Q: What surface of the target does the binder cover?

A: The target is a GRAM domain-containing protein from Saccharopolyspora, possibly just one domain of it. The helical minibinder covers several strands, nearby loops and a short helix, where aromatic and aliphatic side chains mix with arginines. All structures and outcomes here are computed rather than measured, with each effect resting on how a prediction model rates the interface.

Q: The target sequence is: MTLELPNAVPAIDGEVVGSRRWANRTQHSARAVGGRLYLTNLRVVFCPHAVDAALAGEFWWAPLQDIAEVGKEKRNFRQIYGGGLRNRMKITLRDGTAELFVVNKLDHAIEEIRTTANLV

The starting binder, our first template, is: DNYFLRLLEAADKKDKEGFEKILDEFAEYIVKNNKIEDRALAMYAIFEFTDDDEEIEKLGEKFYKKLEELQ

Modelled complex:
């Protein structure tokens, strides 16, 4: 039951992975990348599956202290290939940028990240 | 020819064997026809088929392994 980040993610001393879940990350309105979303004591980290990484799928991560809000983005049927067929988790950073993820058990995933990042 | 709709129909009927068979066929179609964007639709269908995290992991890995083998 030891979860670890892939070697492609630069290590941080003292970082411990608390959960991993399958996720589709919206890279743009016509591309959702399959992979895993990791929640650690320090960061949220998205790692694309190797097949999608070979096709320009990107890693993404943010320190927990950079997260301003975790909420929902309503379905957008104009973004079918971008993951818009389901409500998505929206992680908004303090610099105003946001990321969208299709995940299982959306409300639970949102609450887990909010709790770990000490959001109200 | 519309693998996504076939997957959604199998998911609605809770037809596990049919869903897995169509998923394999979809992977073959995607690789042969270079339909990279359709990968997201397969994952959406998996999420519609089940809310069991272990099953999602298995089906997602099955689908991606099939893509990798065919390339």
């Amino acid at each position: 039951m030891t979860l670890e980040l892939p070697n492609a993610v630069p290590a941080i001393d003292g970082e411990v992975v608390g959960s991993r879940r399958w996720a589709n990350r919206t890279q743009h309105s016509a591309r959702a990348v399959g992979g895993r979303l990791y929640l650690t004591n320090l960061r949220v980290v998205f790692c694309p599956h190797a097949v999608d990484a070979a096709l320009a799928g990107e890693f993404w991560w943010a320190p927990l202290q950079d997260i301003a809000e975790v909420g929902k983005e309503k379905r957008n049927f104009r973004q079918i290939y971008g993951g818009g067929l389901r409500n998505r988790m929206k992680i908004t950073l303090r610099d105003g940028t946001a990321e969208l993820f299709v995940v299982n058990k959306l409300d639970h995933a949102i609450e887990e990240i909010r709790t770990t990042a000490n959001l109200v | 020819d519309n693998y996504f709709l076939r997957l959604l129909e199998a998911a609605d009927k809770k037809d596990k064997e049919g869903f897995e068979k169509i998923l394999d066929e979809f992977a073959e179609y995607i690789v042969k026809n270079n339909k990279i964007e359709d990968r997201a639709l397969a994952m959406y269908a998996i999420f519609e088929f089940t809310d069991d995290d272990e099953e999602i992991e298995k089906l997602g890995e099955k689908f991606y392994k099939k893509l990798e083998e065919l390339q």

Binder Glu37, in helix 3, rests against target Tyr81. What verdict would you give Glu37Met for binding?

A: Neutral; predicted binding is about flat, so the template stays. Methionine also lies against Tyr81, which suggests that this contact needs no charge.

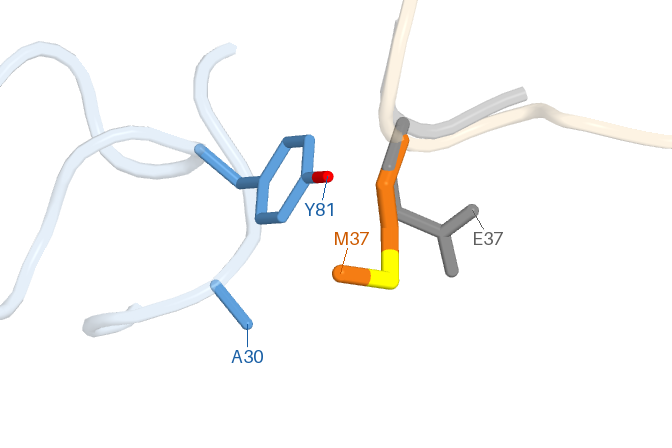
Glu37Met beside target Ala30 and Tyr81, with the old side chain gray, the new one orange and target residues blue. In every panel, a dashed line is a polar contact in that particular model; the description keeps to bonds found in a majority of the models.

Q: Binder Leu41 also meets target Tyr81. Could Leu41Phe boost binding?

A: No, predicted binding stays roughly level, and leucine remains. The ring additionally reaches target Ile80 and Leu85, but binder Met43 loses target Asn24 and hydrogen bonds around target Asn104 rearrange. Gains and losses may cancel.

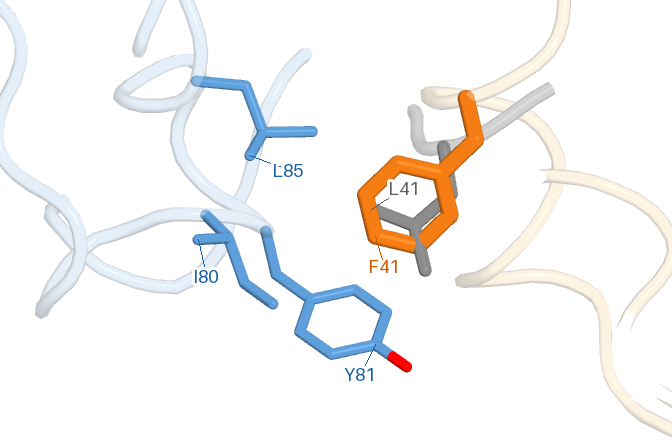
Leu41Phe with target Ile80, Tyr81 and Leu85.

Q: Binder Phe47, in helix 3, nestles among target Arg86, Val102, Val103 and Asn104. Does Phe47Ser leave affinity intact?

A: No, predicted affinity drops sharply. Serine makes a hydrogen bond to Arg86 but gives up the packing, and binder Glu48 loses its salt bridge to that arginine. A small polar group probably cannot replace the ring's broad greasy surface.

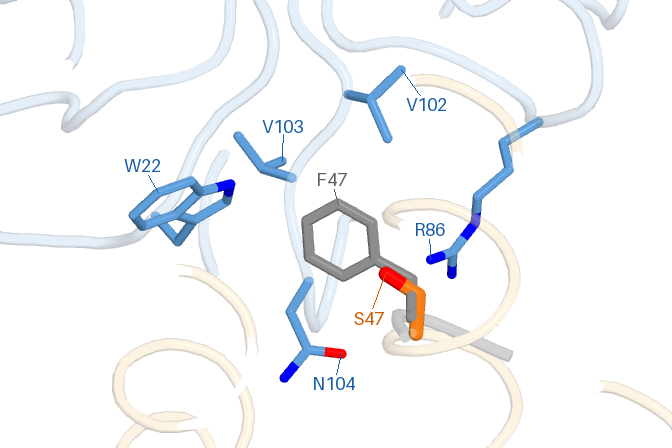
Phe47Ser with target Trp22, Arg86, Val102, Val103 and Asn104.

Q: What is your verdict on Phe47Pro, replacing that same ring?

A: Strongly unfavourable; predicted binding falls a long way. The model cannot place this variant reliably, so there are no contacts to read. Proline removes the ring and may also distort the helix.

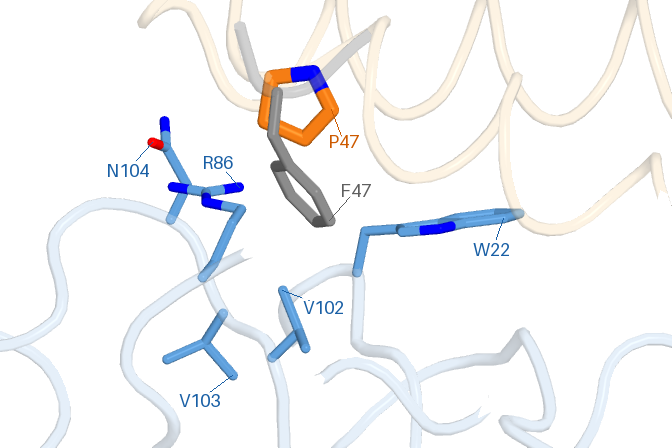
Phe47Pro with target Trp22, Arg86 and Val102 to Asn104.

Q: Binder Ile56, in helix 4, touches target Trp22 and Asn104. Could Ile56Gln strengthen binding?

A: No, it is predicted to weaken binding greatly. Glutamine keeps Asn104 but loses Trp22, whose flat indole probably prefers a hydrocarbon neighbour to an amide.

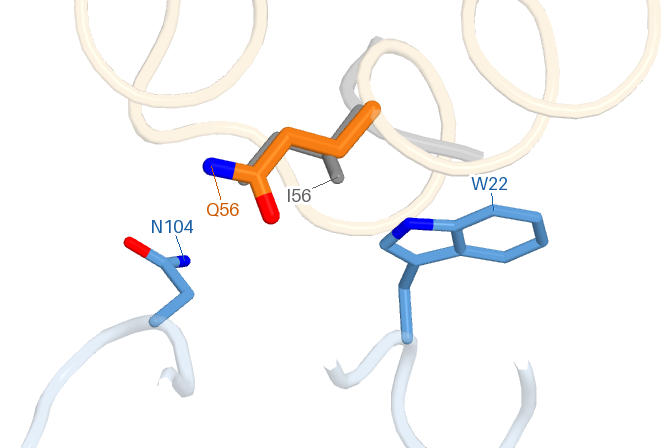
Ile56Gln with target Trp22 and Asn104.

Q: Binder Tyr44, in helix 3, lies against target Leu85 and Arg86. Does Tyr44Trp preserve affinity?

A: No, predicted affinity drops. Tryptophan keeps both partners, but binder Phe47 loses target Val103. The larger ring may nudge its neighbour out of position.

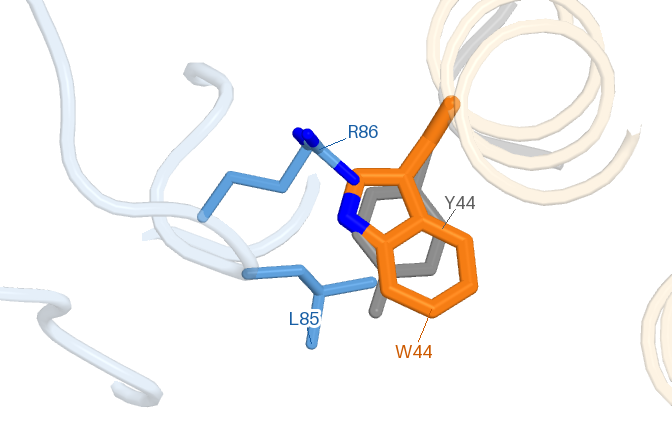
Tyr44Trp with target Leu85 and Arg86.

Q: Binder Glu57 forms salt bridges with target Arg20 and Arg36, while the terminal Gln71 grazes target Val51. How do you judge Glu57Ser/Gln71Met?

A: Favourable; predicted binding goes up, and this becomes the template. Serine gives up the salt bridges and only brushes target Trp22 and Arg36, while methionine settles against target Leu55. Binder Phe47 gains Trp22, and binder Asp38 gains a hydrogen bond to target Tyr81. Added hydrophobic contact may outweigh the lost charge pairs, but neither swap can be credited alone.

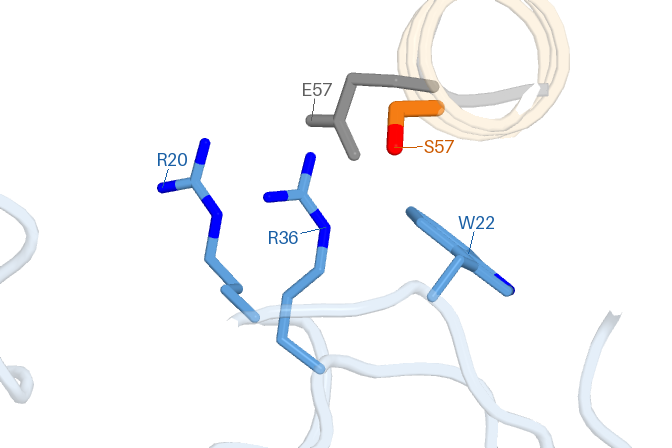
Glu57Ser with target Arg20, Trp22 and Arg36.

Q: Binder Phe47 now touches target Trp22, Arg86 and Val102 to Asn104, and binder Glu48 pairs with Arg86. Could Phe47Trp/Glu48Tyr boost binding?

A: No, predicted binding is much weaker. Tryptophan reaches target Asn24 but loses Val103 and Asn104, and tyrosine finds no stable partner. Binder Ile56 also loses Trp22. Poor fit, the missing salt bridge or both could be responsible.

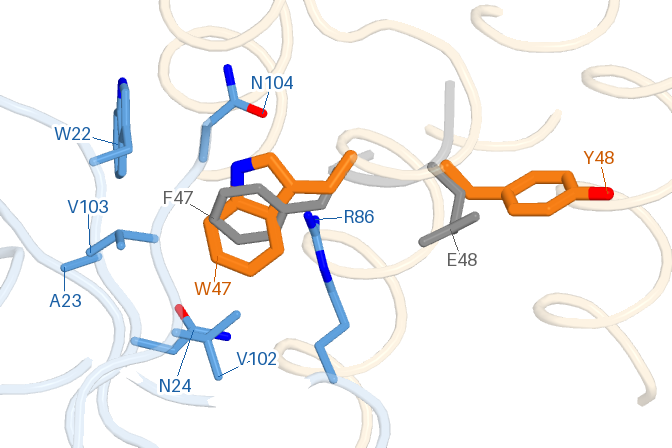
Phe47Trp/Glu48Tyr with target Trp22, Asn24, Arg86 and Val102 to Asn104.

Q: Binder Ala40 touches target Tyr81, and binder Tyr44 covers target Leu85 and Arg86. Does Ala40Pro/Tyr44Glu leave affinity intact?

A: No, predicted affinity drops. Proline meets target Ala32 and makes a backbone hydrogen bond to target Asn24, while glutamate keeps only Arg86. Binder residues 38, 40 and 41 all lose Tyr81. The helix may shift away from that loop, though this variant cannot separate the two swaps.

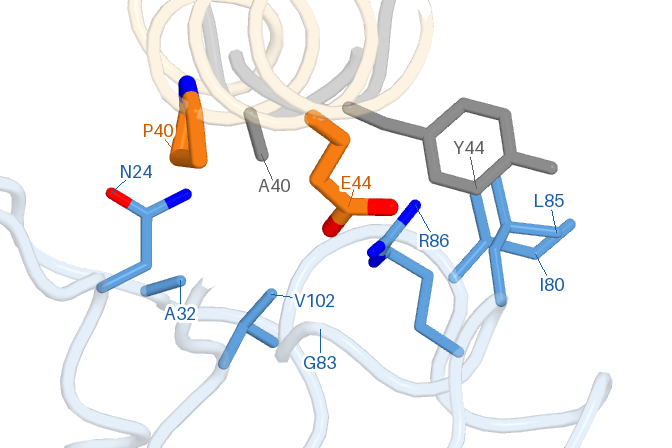
Ala40Pro/Tyr44Glu with target Asn24, Ala32, Leu85 and Arg86.

Q: Binder Ile56 sits against target Trp22 and Asn104. What verdict does Ile56Tyr get?

A: Strongly unfavourable; predicted binding falls steeply. Tyrosine keeps Trp22 but loses Asn104. Binder Phe47 also loses Trp22, and binder Asp51 its backbone hydrogen bond to Asn104. Like glutamine, tyrosine holds only one partner, so isoleucine's compact, branched shape probably matters.

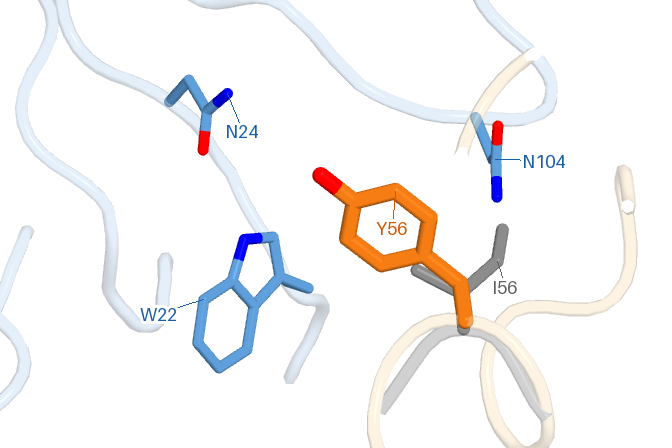
Ile56Tyr with target Trp22, Asn24 and Asn104.

Q: Binder Ile36, in helix 3, contacts target Leu55. Could Ile36Val improve binding?

A: No, it is predicted to reduce binding. Valine is one carbon smaller and hardly reaches Leu55, which likely loosens this hydrophobic contact.

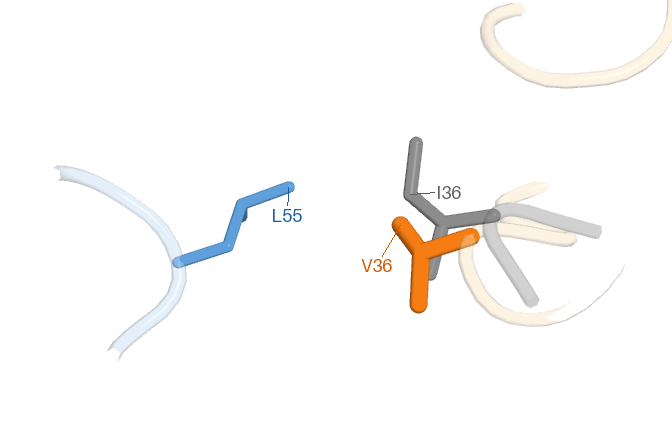
Ile36Val with target Leu55.

Q: Binder Met43, in helix 3, lies over target Trp22 and Asn24. Does Met43Leu keep affinity intact?

A: Predicted affinity actually increases, and this variant becomes the template. Leucine only skims target Trp22, Asn24, Ala32 and Gly34. Binder Arg39 trades a hydrogen bond to Ala32 for contact with target Arg31, and binder Met71 loses target Leu55. These contacts do not explain the gain, though a shorter, less flexible side chain may fit more easily.

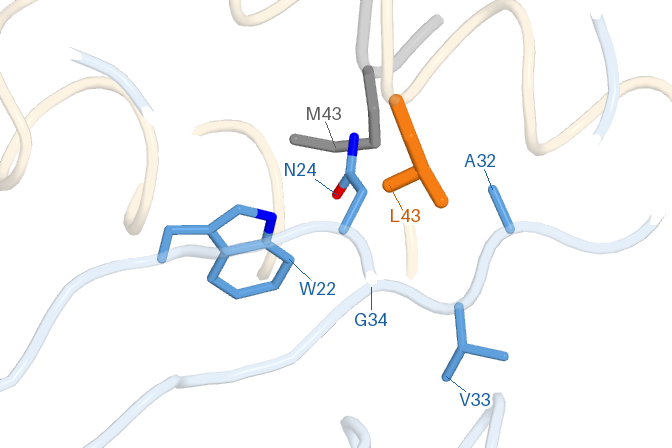
Met43Leu with target Trp22, Asn24 and Ala32 to Gly34.

Q: Binder Glu37 rests on target Tyr81, and binder Asp38 hydrogen-bonds to it. What is your verdict on Glu37Gln/Asp38Glu?

A: Strongly unfavourable; predicted binding goes far down. Glutamine keeps Tyr81 and adds a hydrogen bond to the backbone of target Ala30, while Glu38 touches Tyr81 without bonding to it. Binder Ala40 loses Tyr81 and binder Phe47 loses target Trp22, suggesting that helix 3 shifts.

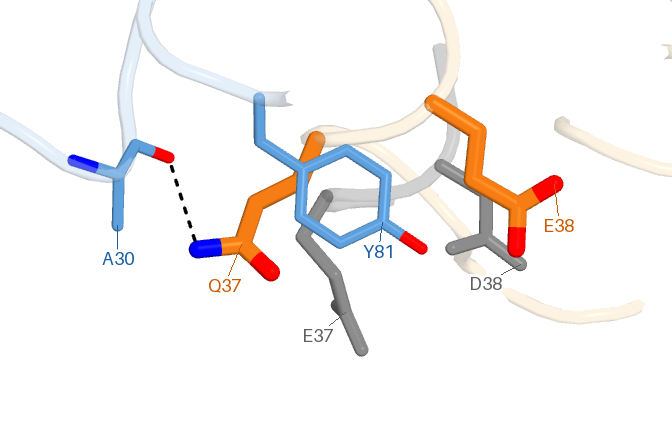
Glu37Gln/Asp38Glu with target Ala30 and Tyr81.

Q: Could Glu37Gln alone, at that same contact with target Tyr81, boost binding?

A: Yes, predicted binding rises, making this the template. Glutamine still lies against Tyr81, and the contacts offer no clear reason for the gain. Removing the charge seems insufficient, since methionine was neutral on an earlier template. The comparison points to Asp38Glu as the trouble in the paired swap, although Asp38's hydrogen bond disappears here too.

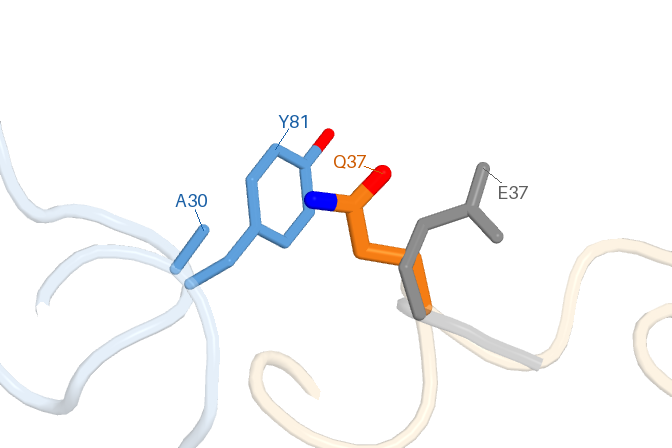
Glu37Gln with target Ala30 and Tyr81.

Q: Binder Ala40 still touches target Tyr81. Does Ala40Pro by itself leave affinity intact?

A: No, predicted affinity drops sharply. Proline again meets target Asn24 and Ala32, and both it and binder Leu41 lose Tyr81. That pattern appears in both variants carrying Ala40Pro, suggesting that proline's rigid backbone reseats helix 3.

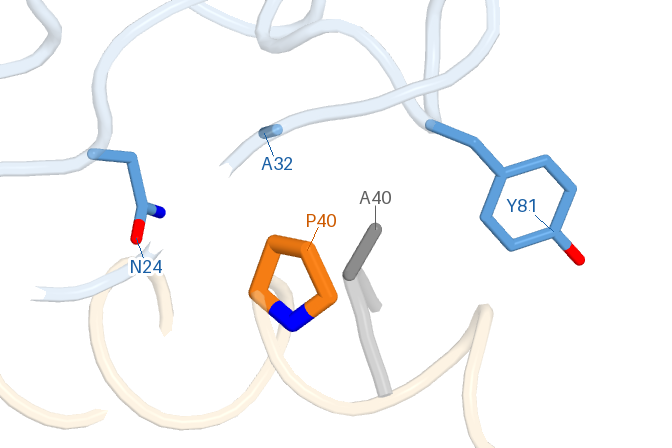
Ala40Pro with target Asn24, Ala32 and Tyr81.

Q: Binder Gly60, in helix 4, has only a glancing contact with target Trp22. How do you judge Gly60Ala?

A: Unfavourable; predicted binding goes down. The new methyl presses against Trp22, and binder Asp38 regains its hydrogen bond to target Tyr81. Alanine usually suits a helix, so crowding against the indole is a plausible cause, though the contacts do not establish it.

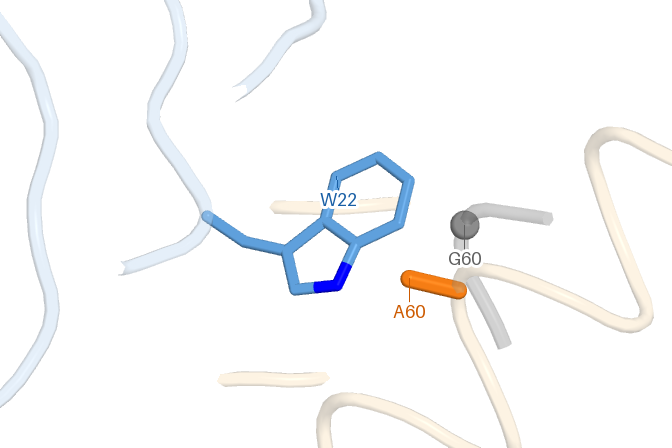
Gly60Ala with target Trp22.

Q: Which design comes out best overall?

A: The one carrying Glu37Gln/Met43Leu/Glu57Ser/Gln71Met. It is predicted to bind far better than the start, with a confidently modelled interface.

Its sequence is: DNYFLRLLEAADKKDKEGFEKILDEFAEYIVKNNKIQDRALALYAIFEFTDDDEEISKLGEKFYKKLEELM

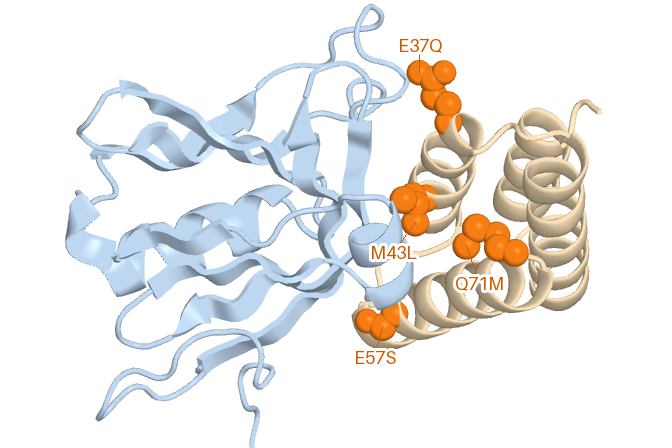
The final complex, with the target pale blue, the binder pale orange and side chains that differ from the start as orange spheres.

Q: What does this target want from a binder?

A: The predictions favor close-fitting hydrophobic side chains around target Trp22 and the Val102 to Asn104 stretch: binder Phe47 and Ile56, with leucine at 43 and glycine leaving room at 60. They also favor binder Ile36 against target Leu55, Tyr44 against target Leu85 and Arg86, and Gln37 and Ala40 beside target Tyr81, where binder position 41 accepts leucine or phenylalanine.

Binder Tyr64 spans target Trp22, His49, Val51 and Asp52, and binder Arg39, Glu48 and Glu61 pair with target Asp52, Arg86 and Arg36, respectively, although no variant isolates their value. The salt bridges of binder Glu57 appear dispensable, at least alongside Gln71Met.

The predictions argue against proline at binder positions 40 and 47, serine at 47, glutamine or tyrosine at 56, a smaller side chain at 36, glutamate at 38 alongside Gln37, and extra bulk at 44 or 60.